Edits to a minibinder against fructokinase

The target is a fructokinase from Pseudomonadota, an enzyme that phosphorylates fructose. The binder is a 63-residue miniprotein with three strands and a helix.

Target sequence: MFVICGEALFDLFMQPDGSPAEARFEARAGGSPFNVAIGMRRLGAKAGLFTAISTDVMGEKLATMLVDEDVSTAYLLRTARKTTLSVISLDAEGVPAYTFYGDDAADTGIVEADLPALGQEVVGLHFGSYSIAVAPVADAALALVKSAGERFISLDPNIRPTVEPDMSIWRARVEALLPHVHLLKISSEDLEVLYPDLTAEAFATQMLAAGVQLVVLTDGGEAARGWTATGLQATVAPPKVDVVDTVGAGDTFMASLLAELGDAPHDAVKALDEAALTRLLQFCANAAAITCTRQGADLPRRADIPTA

Starting binder: GTSEFLRWRKKDRGTDLYTYAFIYAEVSDDGDSITVYMRTPRAREDEEELVDEEFEKFAAKFR

Backbone model:
């Protein structure tokens, strides 16, 4: 089983029938780790979520959704701290404004003392988004990685500037994790922000030299690229689709990648040849494209994804 | 359905002000959706009593 580590939150979308004195919002469950865990389960892979879920009404909904999607709750903490909120409002001119309520929240308030003893059924961990950058949870995440033993470690930085605008903090946190990382997936946008002086090839070379086994670069609708420690490379083009909403596409790609590595991820990566790497990346790109044809982070089931 | 009152704040960068969020969260009868009503007043750290009064005015609309 992979355990996905990080936030579960609510996005609040301002509705047009509100007023400046009292705004009405539609609440949608979100968070990259929450989406990745659900996505893996929808693809038939074993997945759990390590986070803390509030006892508030939003937290109860998040917990119910995890149970309904058969995400393992064996590592789920419960807390009186409030559910993290990402508020999307409109100004008088209709321009979106973003506000983040996450200080001492359910997820961000996790400390090292909250860390579980991982069972033998946990073959890998996945980390990303602001839970790697914001203290105290970022310190707990690093401590968990350091105690993981031989487990497979996956990272997608998934930068959130609205949560932490200082990129030097993000870079320092990513660099602290890198010696332990086996799979690194990164968007071209995140690569540019973190390492503006590195080409994709130079970045991949440096990550593989540091011990990463598989590097994956995503570039929206352009291409997905992969490099292995054994010297393989592959490039695939995502299918062209009628894009409705790109929300959750990166999470779908990530969920598909972990799902296809399966229950023995170290062996799966070692066994890749060029054709298998190409098929892996194409499957992930196909899955992400399906999410793009849907409103919101509506991750596909395996049956929804064209076979290669 | 289920409902709850919540209160948050966030420090406004470069100021002595906080943006509060007064929240009434309401779960639909079928449990499938959550609607949030929110007011976002700004206040200084030393204005907690005013914030408490404004929160009670907000909450009274839903009681």
């Amino acid at each position: 089983m992979f355990v996905i580590c990080g936030e579960a939150l609510f996005d609040l979308f301002m509705q047009p029938d509100g007023s400046p004195a009292e705004a009405r919002f539609e609440a949608r469950a979100g968070g990259s780790p929450f989406n990745v865990a659900i996505g893996m389960r929808r693809l038939g892979a074993k997945a759990g979520l390590f986070t803390a879920i509030s006892t508030d009404v939003m937290g109860e909904k998040l917990a119910t959704m995890l149970v309904d999607e058969d995400v393992s709750t064996a590592y789920l903490l419960r807390t009186a701290r409030k559910t993290t909120l990402s508020v999307i409002s409109l100004d008088a001119e209709g321009v979106p404004a973003y506000t983040f309520y996450g200080d001492d929240a359910a997820d961000t308030g996790i400390v090292e003392a909250d860390l579980p003893a991982l069972g033998q059924e946990v073959v890998g961990l996945h980390f990303g988004s602001y839970s790697i950058a914001v203290a105290p949870v970022a310190d707990a995440a690093l401590a968990l990685v350091k105690s993981a033993g031989e487990r497979f470690i996956s990272l997608d930085p998934n930068i959130r500037p609205t949560v932490e605008p200082d990129m030097s903090i993000w870079r320092a946190r990513v660099e602290a994790l890198l010696p332990h990382v086996h799979l690194l997936k990164i968007s071209s946008e995140d690569l540019e922000v973190l390492y503006p002086d590195l080409t994709a090839e130079a970045f991949a070379t440096q990550m593989l030299a540091a011990g990463v086994q598989l590097v994956v670069l995503t570039d929206g609708g352009e291409a997905a690229r992969g490099w292995t420690a054994t010297g393989l490379q592959a490039t695939v083009a995502p299918p062209k689709v009628d894009v409705v909403d790109t929300v959750g596409a990166g999470d779908t790609f990530m969920a598909s990648l972990l799902a296809e590595l399966g229950d023995a991820p170290h062996d799966a990566v070692k066994a890749l040849d060029e054709a298998a790497l190409t098929r892996l990346l194409q499957f992930c790109a196909n899955a992400a494209a399906i999410t793009c044809t849907r409103q919101g982070a509506d991750l596909p089931r395996r049956a929804d994804i064209p076979t290669a | 359905g289920t409902s709850e009152f919540l209160r948050w704040r966030k420090k406004d960068r470069g100021t002595d002000l906080y943006t509060y969020a007064f929240i009434y969260a309401e779960v639909s009868d079928d449990g499938d959706s959550i609607t949030v009503y929110m007011r976002t007043p700004r206040a200084r750290e030393d204005e907690e009593e005013l914030v408490d009064e404004e929160f009670e005015k907000f909450a009274a609309k839903f009681r």

The site centers on the target strand running from A23 to A27, which pairs with the binder's third strand. Around it lie the target's F10, L12, L85, V87 and Y101, a helix bearing V57, M58 and K61, and loops bearing E22, D56 and K82. All structures and outcomes here are computed predictions, with no measured affinity behind them. Every edit is in the binder, and each variant is compared with the working design, the best so far, which at first is the starting binder.

T35N changes a third-strand threonine that rests against the target's R24. The predicted effect is negative. Asparagine gains a hydrogen bond to R24, but that may not repay the loss of a beta-branched residue well suited to a strand.

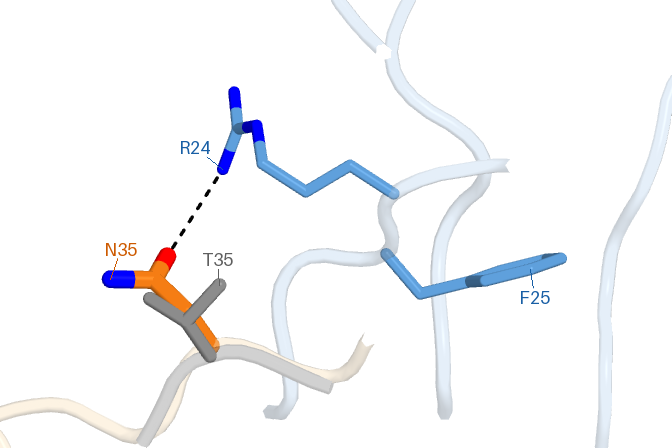
T35N near the target's R24 and F25, with the old side chain gray, the new one orange and target residues blue. Throughout, dashed lines are the polar contacts of just the one model drawn; a bond that most other predictions lack is treated as absent in the text.

M38I replaces a methionine that lies on the target's F25 and V87 and shares a backbone hydrogen bond with its A23. Computed binding goes down. Isoleucine keeps all these contacts, so they offer little explanation, though the binder's R13 leaves the target's P165.

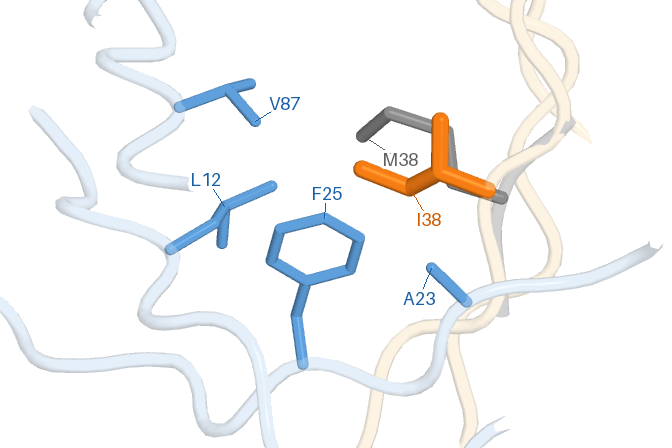
M38I with the target's L12, A23, F25 and V87.

R13K/A21L alters an arginine touching the target's P165 and an alanine touching its Y101. The calculation disfavors the pair. Leucine still meets Y101, while lysine only grazes P165. That weakened contact could matter, but neither edit is tested alone.

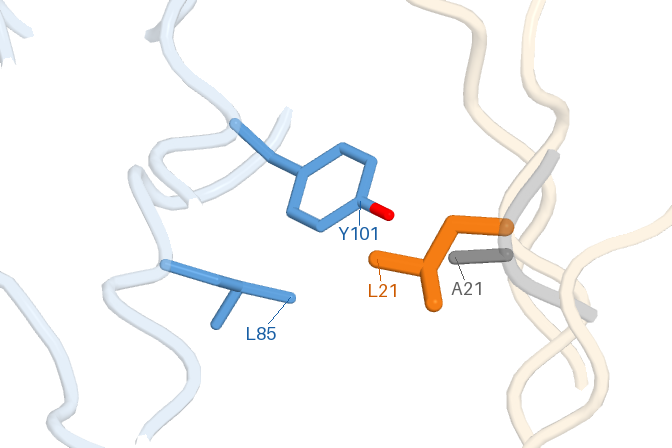
A21L beside the target's L85 and Y101.

In E4Q/F62Y, the original glutamate sits against the target's D56 and V57 and hydrogen-bonds to the V57 backbone, while the phenylalanine hardly reaches the target's E22. This variant is predicted to be advantageous and becomes the working design. Glutamine keeps the glutamate's contacts without placing a negative charge beside D56. Tyrosine hydrogen-bonds to E22, against which the binder's F58 now also settles. Either edit, or both, could account for the gain.

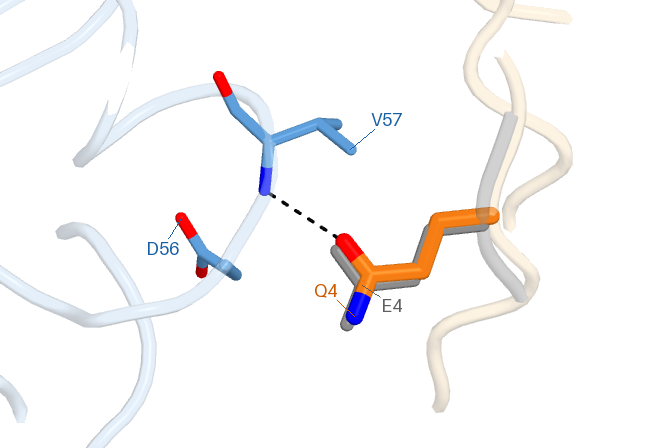
E4Q next to the target's D56 and V57.

V36L lengthens a valine that contacts the target's L12 and F25 and pairs with the F25 backbone. It is predicted to destabilize the complex severely. Leucine keeps those contacts and reaches the target's A27, but the binder's W8 loses touch with the target's T84, G102 and A105. The extra bulk probably disturbs a close fit.

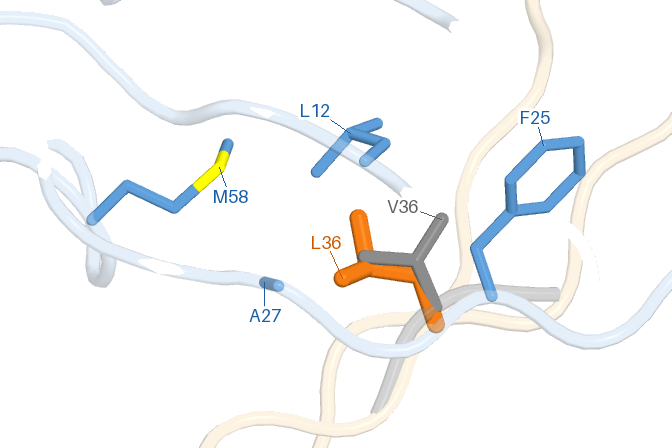
V36L among the target's L12, F25, A27 and M58.

V27A/T35F changes a valine that brushes the target's V57 and the threonine lying on its R24. Computed binding falls sharply. Alanine has no lasting target contact, and phenylalanine only skims the target's R24, F25 and E26. Both edits remove beta-branched strand residues, which may be the shared problem.

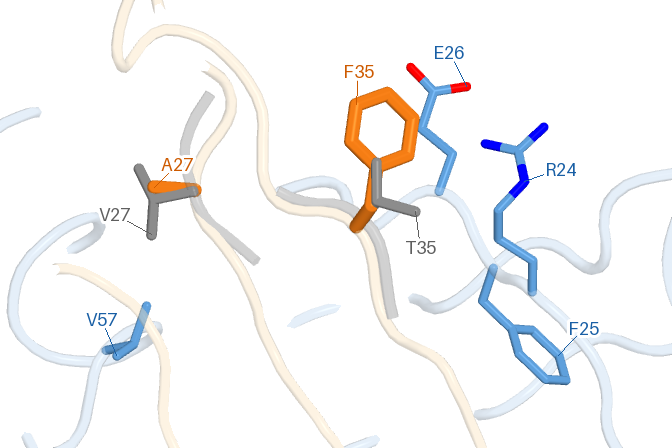
V27A/T35F with the target's R24, F25, E26 and V57.

Q4M swaps out the glutamine that touches the target's D56 and V57 and bonds to the V57 backbone. The edit is predicted to be damaging. Methionine touches both residues but cannot make that hydrogen bond, which suggests the position needs a polar tip.

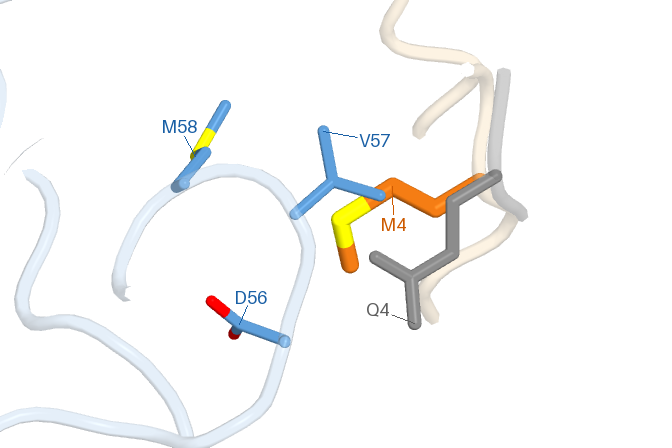
Q4M near the target's D56, V57 and M58.

I34L reshapes an isoleucine nestled among the target's F10, A27, M58 and K61, with its backbone paired to A27. The predicted effect is negative. Leucine retains everything except the K61 contact, so isoleucine's branching seems to fill this space better.

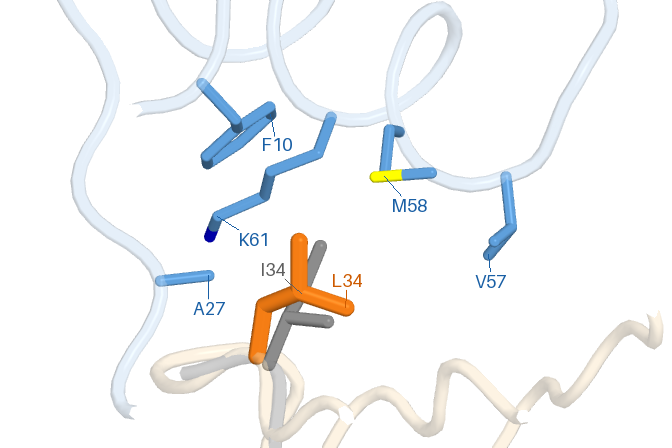
I34L surrounded by the target's F10, A27, V57, M58 and K61.

W8Y replaces a tryptophan spread across the target's K82, T83, T84, L85, Y101, G102 and A105. The calculation favors it, and it joins E4Q/F62Y in the working design. The smaller ring gives up T84, G102 and A105, but its hydroxyl hydrogen-bonds to the T83 backbone, and the binder's L6 comes to rest on K82. A well-placed polar bond apparently outweighs broader coverage here.

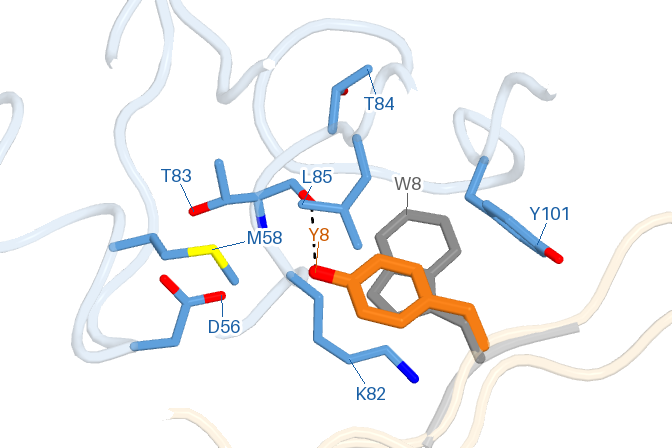
W8Y with the target's D56, M58, K82, T83, T84, L85 and Y101.

A21E/R39K changes the alanine on the target's Y101 and an arginine lying against its E22. Together they are predicted to destabilize the complex. Glutamate gains a hydrogen bond to Y101, but lysine leaves E22 and just grazes the target's A21. The binder's L6, Y8 and K10 also lose packing contacts, perhaps because the larger residue at 21 crowds that region.

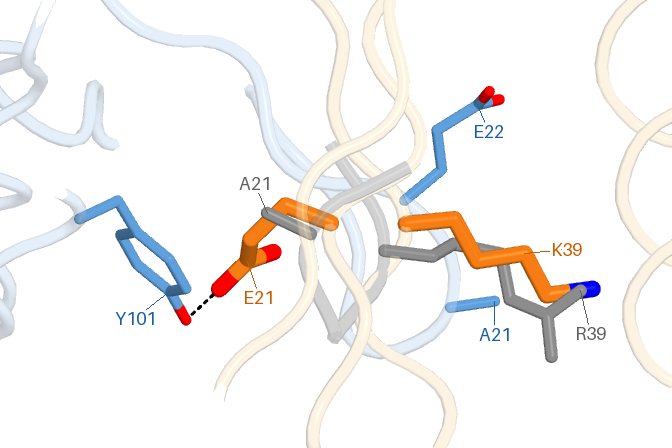
A21E/R39K near the target's A21, E22 and Y101.

A25V/S33R alters an alanine that scarcely meets the target's V57 and a loop serine with no stable target contact. Computed binding stays about level, and the edits are not kept. Valine now leans on the target's V57 and M58, but the binder's I34 loses M58, so one contact may simply replace another. Arginine finds no steady partner.

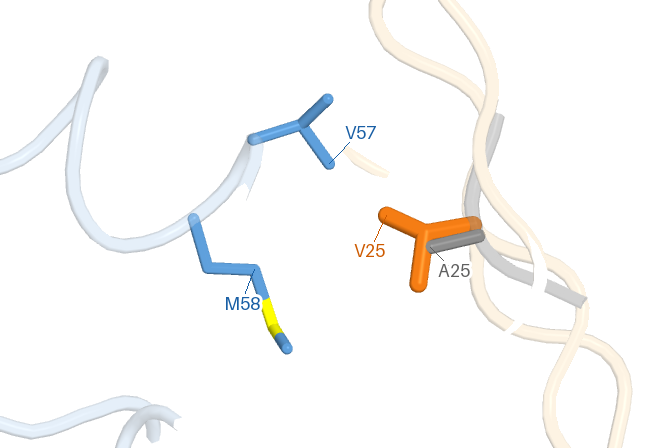
A25V against the target's V57 and M58.

D32K reverses the charge of a loop aspartate that lightly touches the target's K61. It is predicted to be tolerated, with no clear gain, and is left out. Lysine is equally distant from K61, likely too far for charge to matter much.

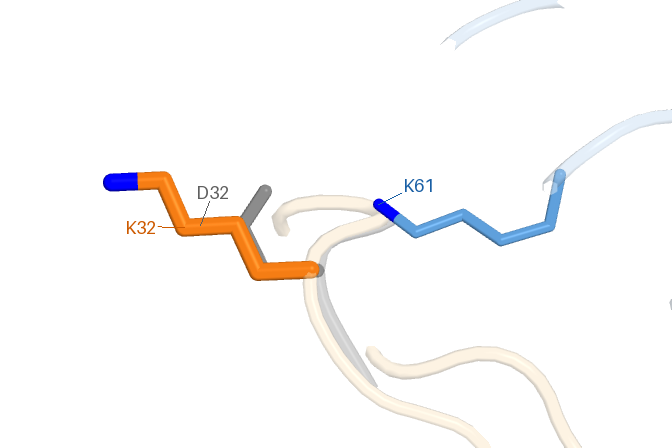
D32K near the target's K61.

I34V/M38E changes the isoleucine held by the target's F10, A27, M58 and K61, and the methionine on its F25 and V87. The predicted effect is strongly negative. Valine touches only A27, glutamate only F25, and both positions lose their backbone hydrogen bonds to the target. Shrinking one hydrophobic anchor while charging another probably loosens the strand pairing.

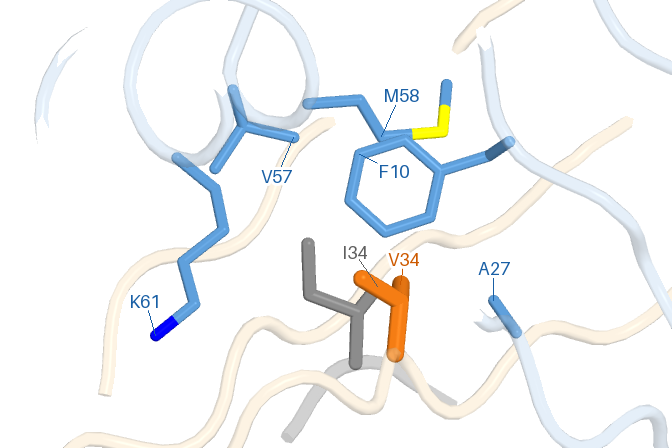
I34V with the target's F10, A27, V57, M58 and K61.

L6D/F58R replaces a leucine resting on the target's K82 and a phenylalanine resting on its E22. The calculation heavily disfavors this variant. Aspartate still touches K82 but sits near the target's like-charged D56, and arginine makes no lasting contact, even with E22. Repulsion and lost packing may both contribute.

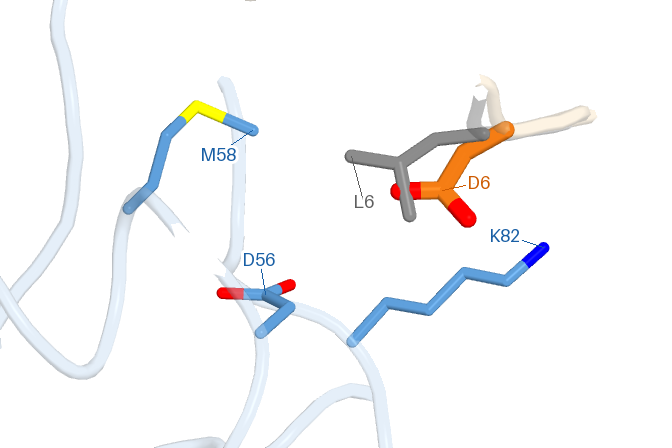
L6D near the target's D56, M58 and K82.

I23L edits a second-strand isoleucine in faint contact with the target's L85. The predicted effect is neutral, so the working design stands. Leucine sits more firmly on L85, but this seems to add little.

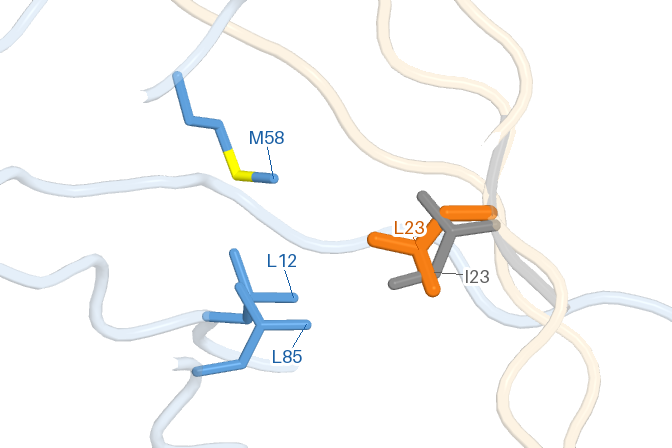
I23L with the target's L12, M58 and L85.

T2P/D32K changes two loop residues that only brush the target, the threonine at its V57 and the aspartate at its K61. Computed binding hardly moves, and neither edit is adopted. Both new side chains remain just as peripheral, which probably explains the indifference.

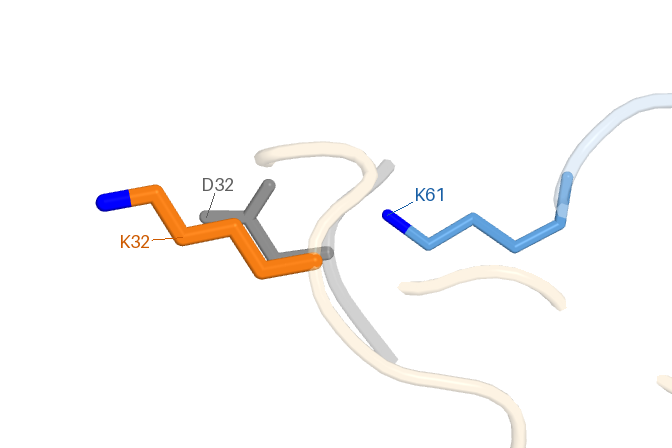
D32K beside the target's K61.

The best design overall is E4Q/W8Y/F62Y. It is predicted to bind much better than the starting binder, and its interface is modelled with confidence.

Final binder: GTSQFLRYRKKDRGTDLYTYAFIYAEVSDDGDSITVYMRTPRAREDEEELVDEEFEKFAAKYR

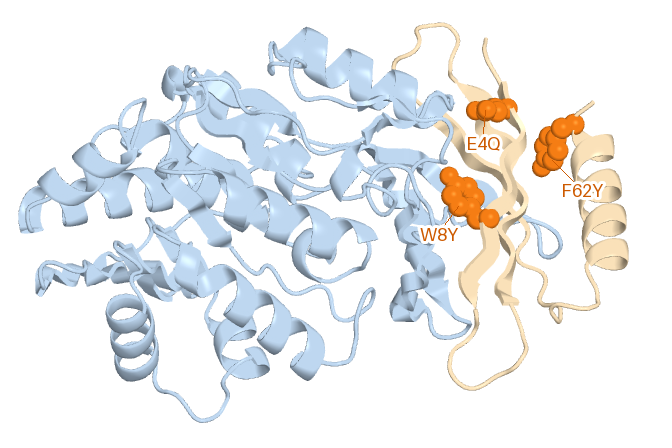
The final complex, with the target pale blue, the binder pale orange and the side chains that differ from the start as orange spheres.

The predictions favor a binder whose third strand pairs with the target's A23, F25 and A27 and carries closely fitted hydrophobic side chains: isoleucine at 34, valine at 36 and methionine at 38. Even conservative swaps there lower computed binding, most severely leucine at 36. Threonine is preferred at binder position 35, against the target's R24.

Around that core, the predictions favor uncharged hydrogen-bonding side chains: tyrosine at 8 for the target's T83 backbone, and glutamine at 4 for its V57 backbone together with tyrosine at 62 for its E22. On the evidence of paired edits only, they also favor keeping the binder's L6, R13, A21, V27, R39 and F58, and avoiding acidic residues near the target's D56 or on its F25 and V87 patch. Binder positions 2, 23, 25, 32 and 33 accept the edits tried with little predicted change.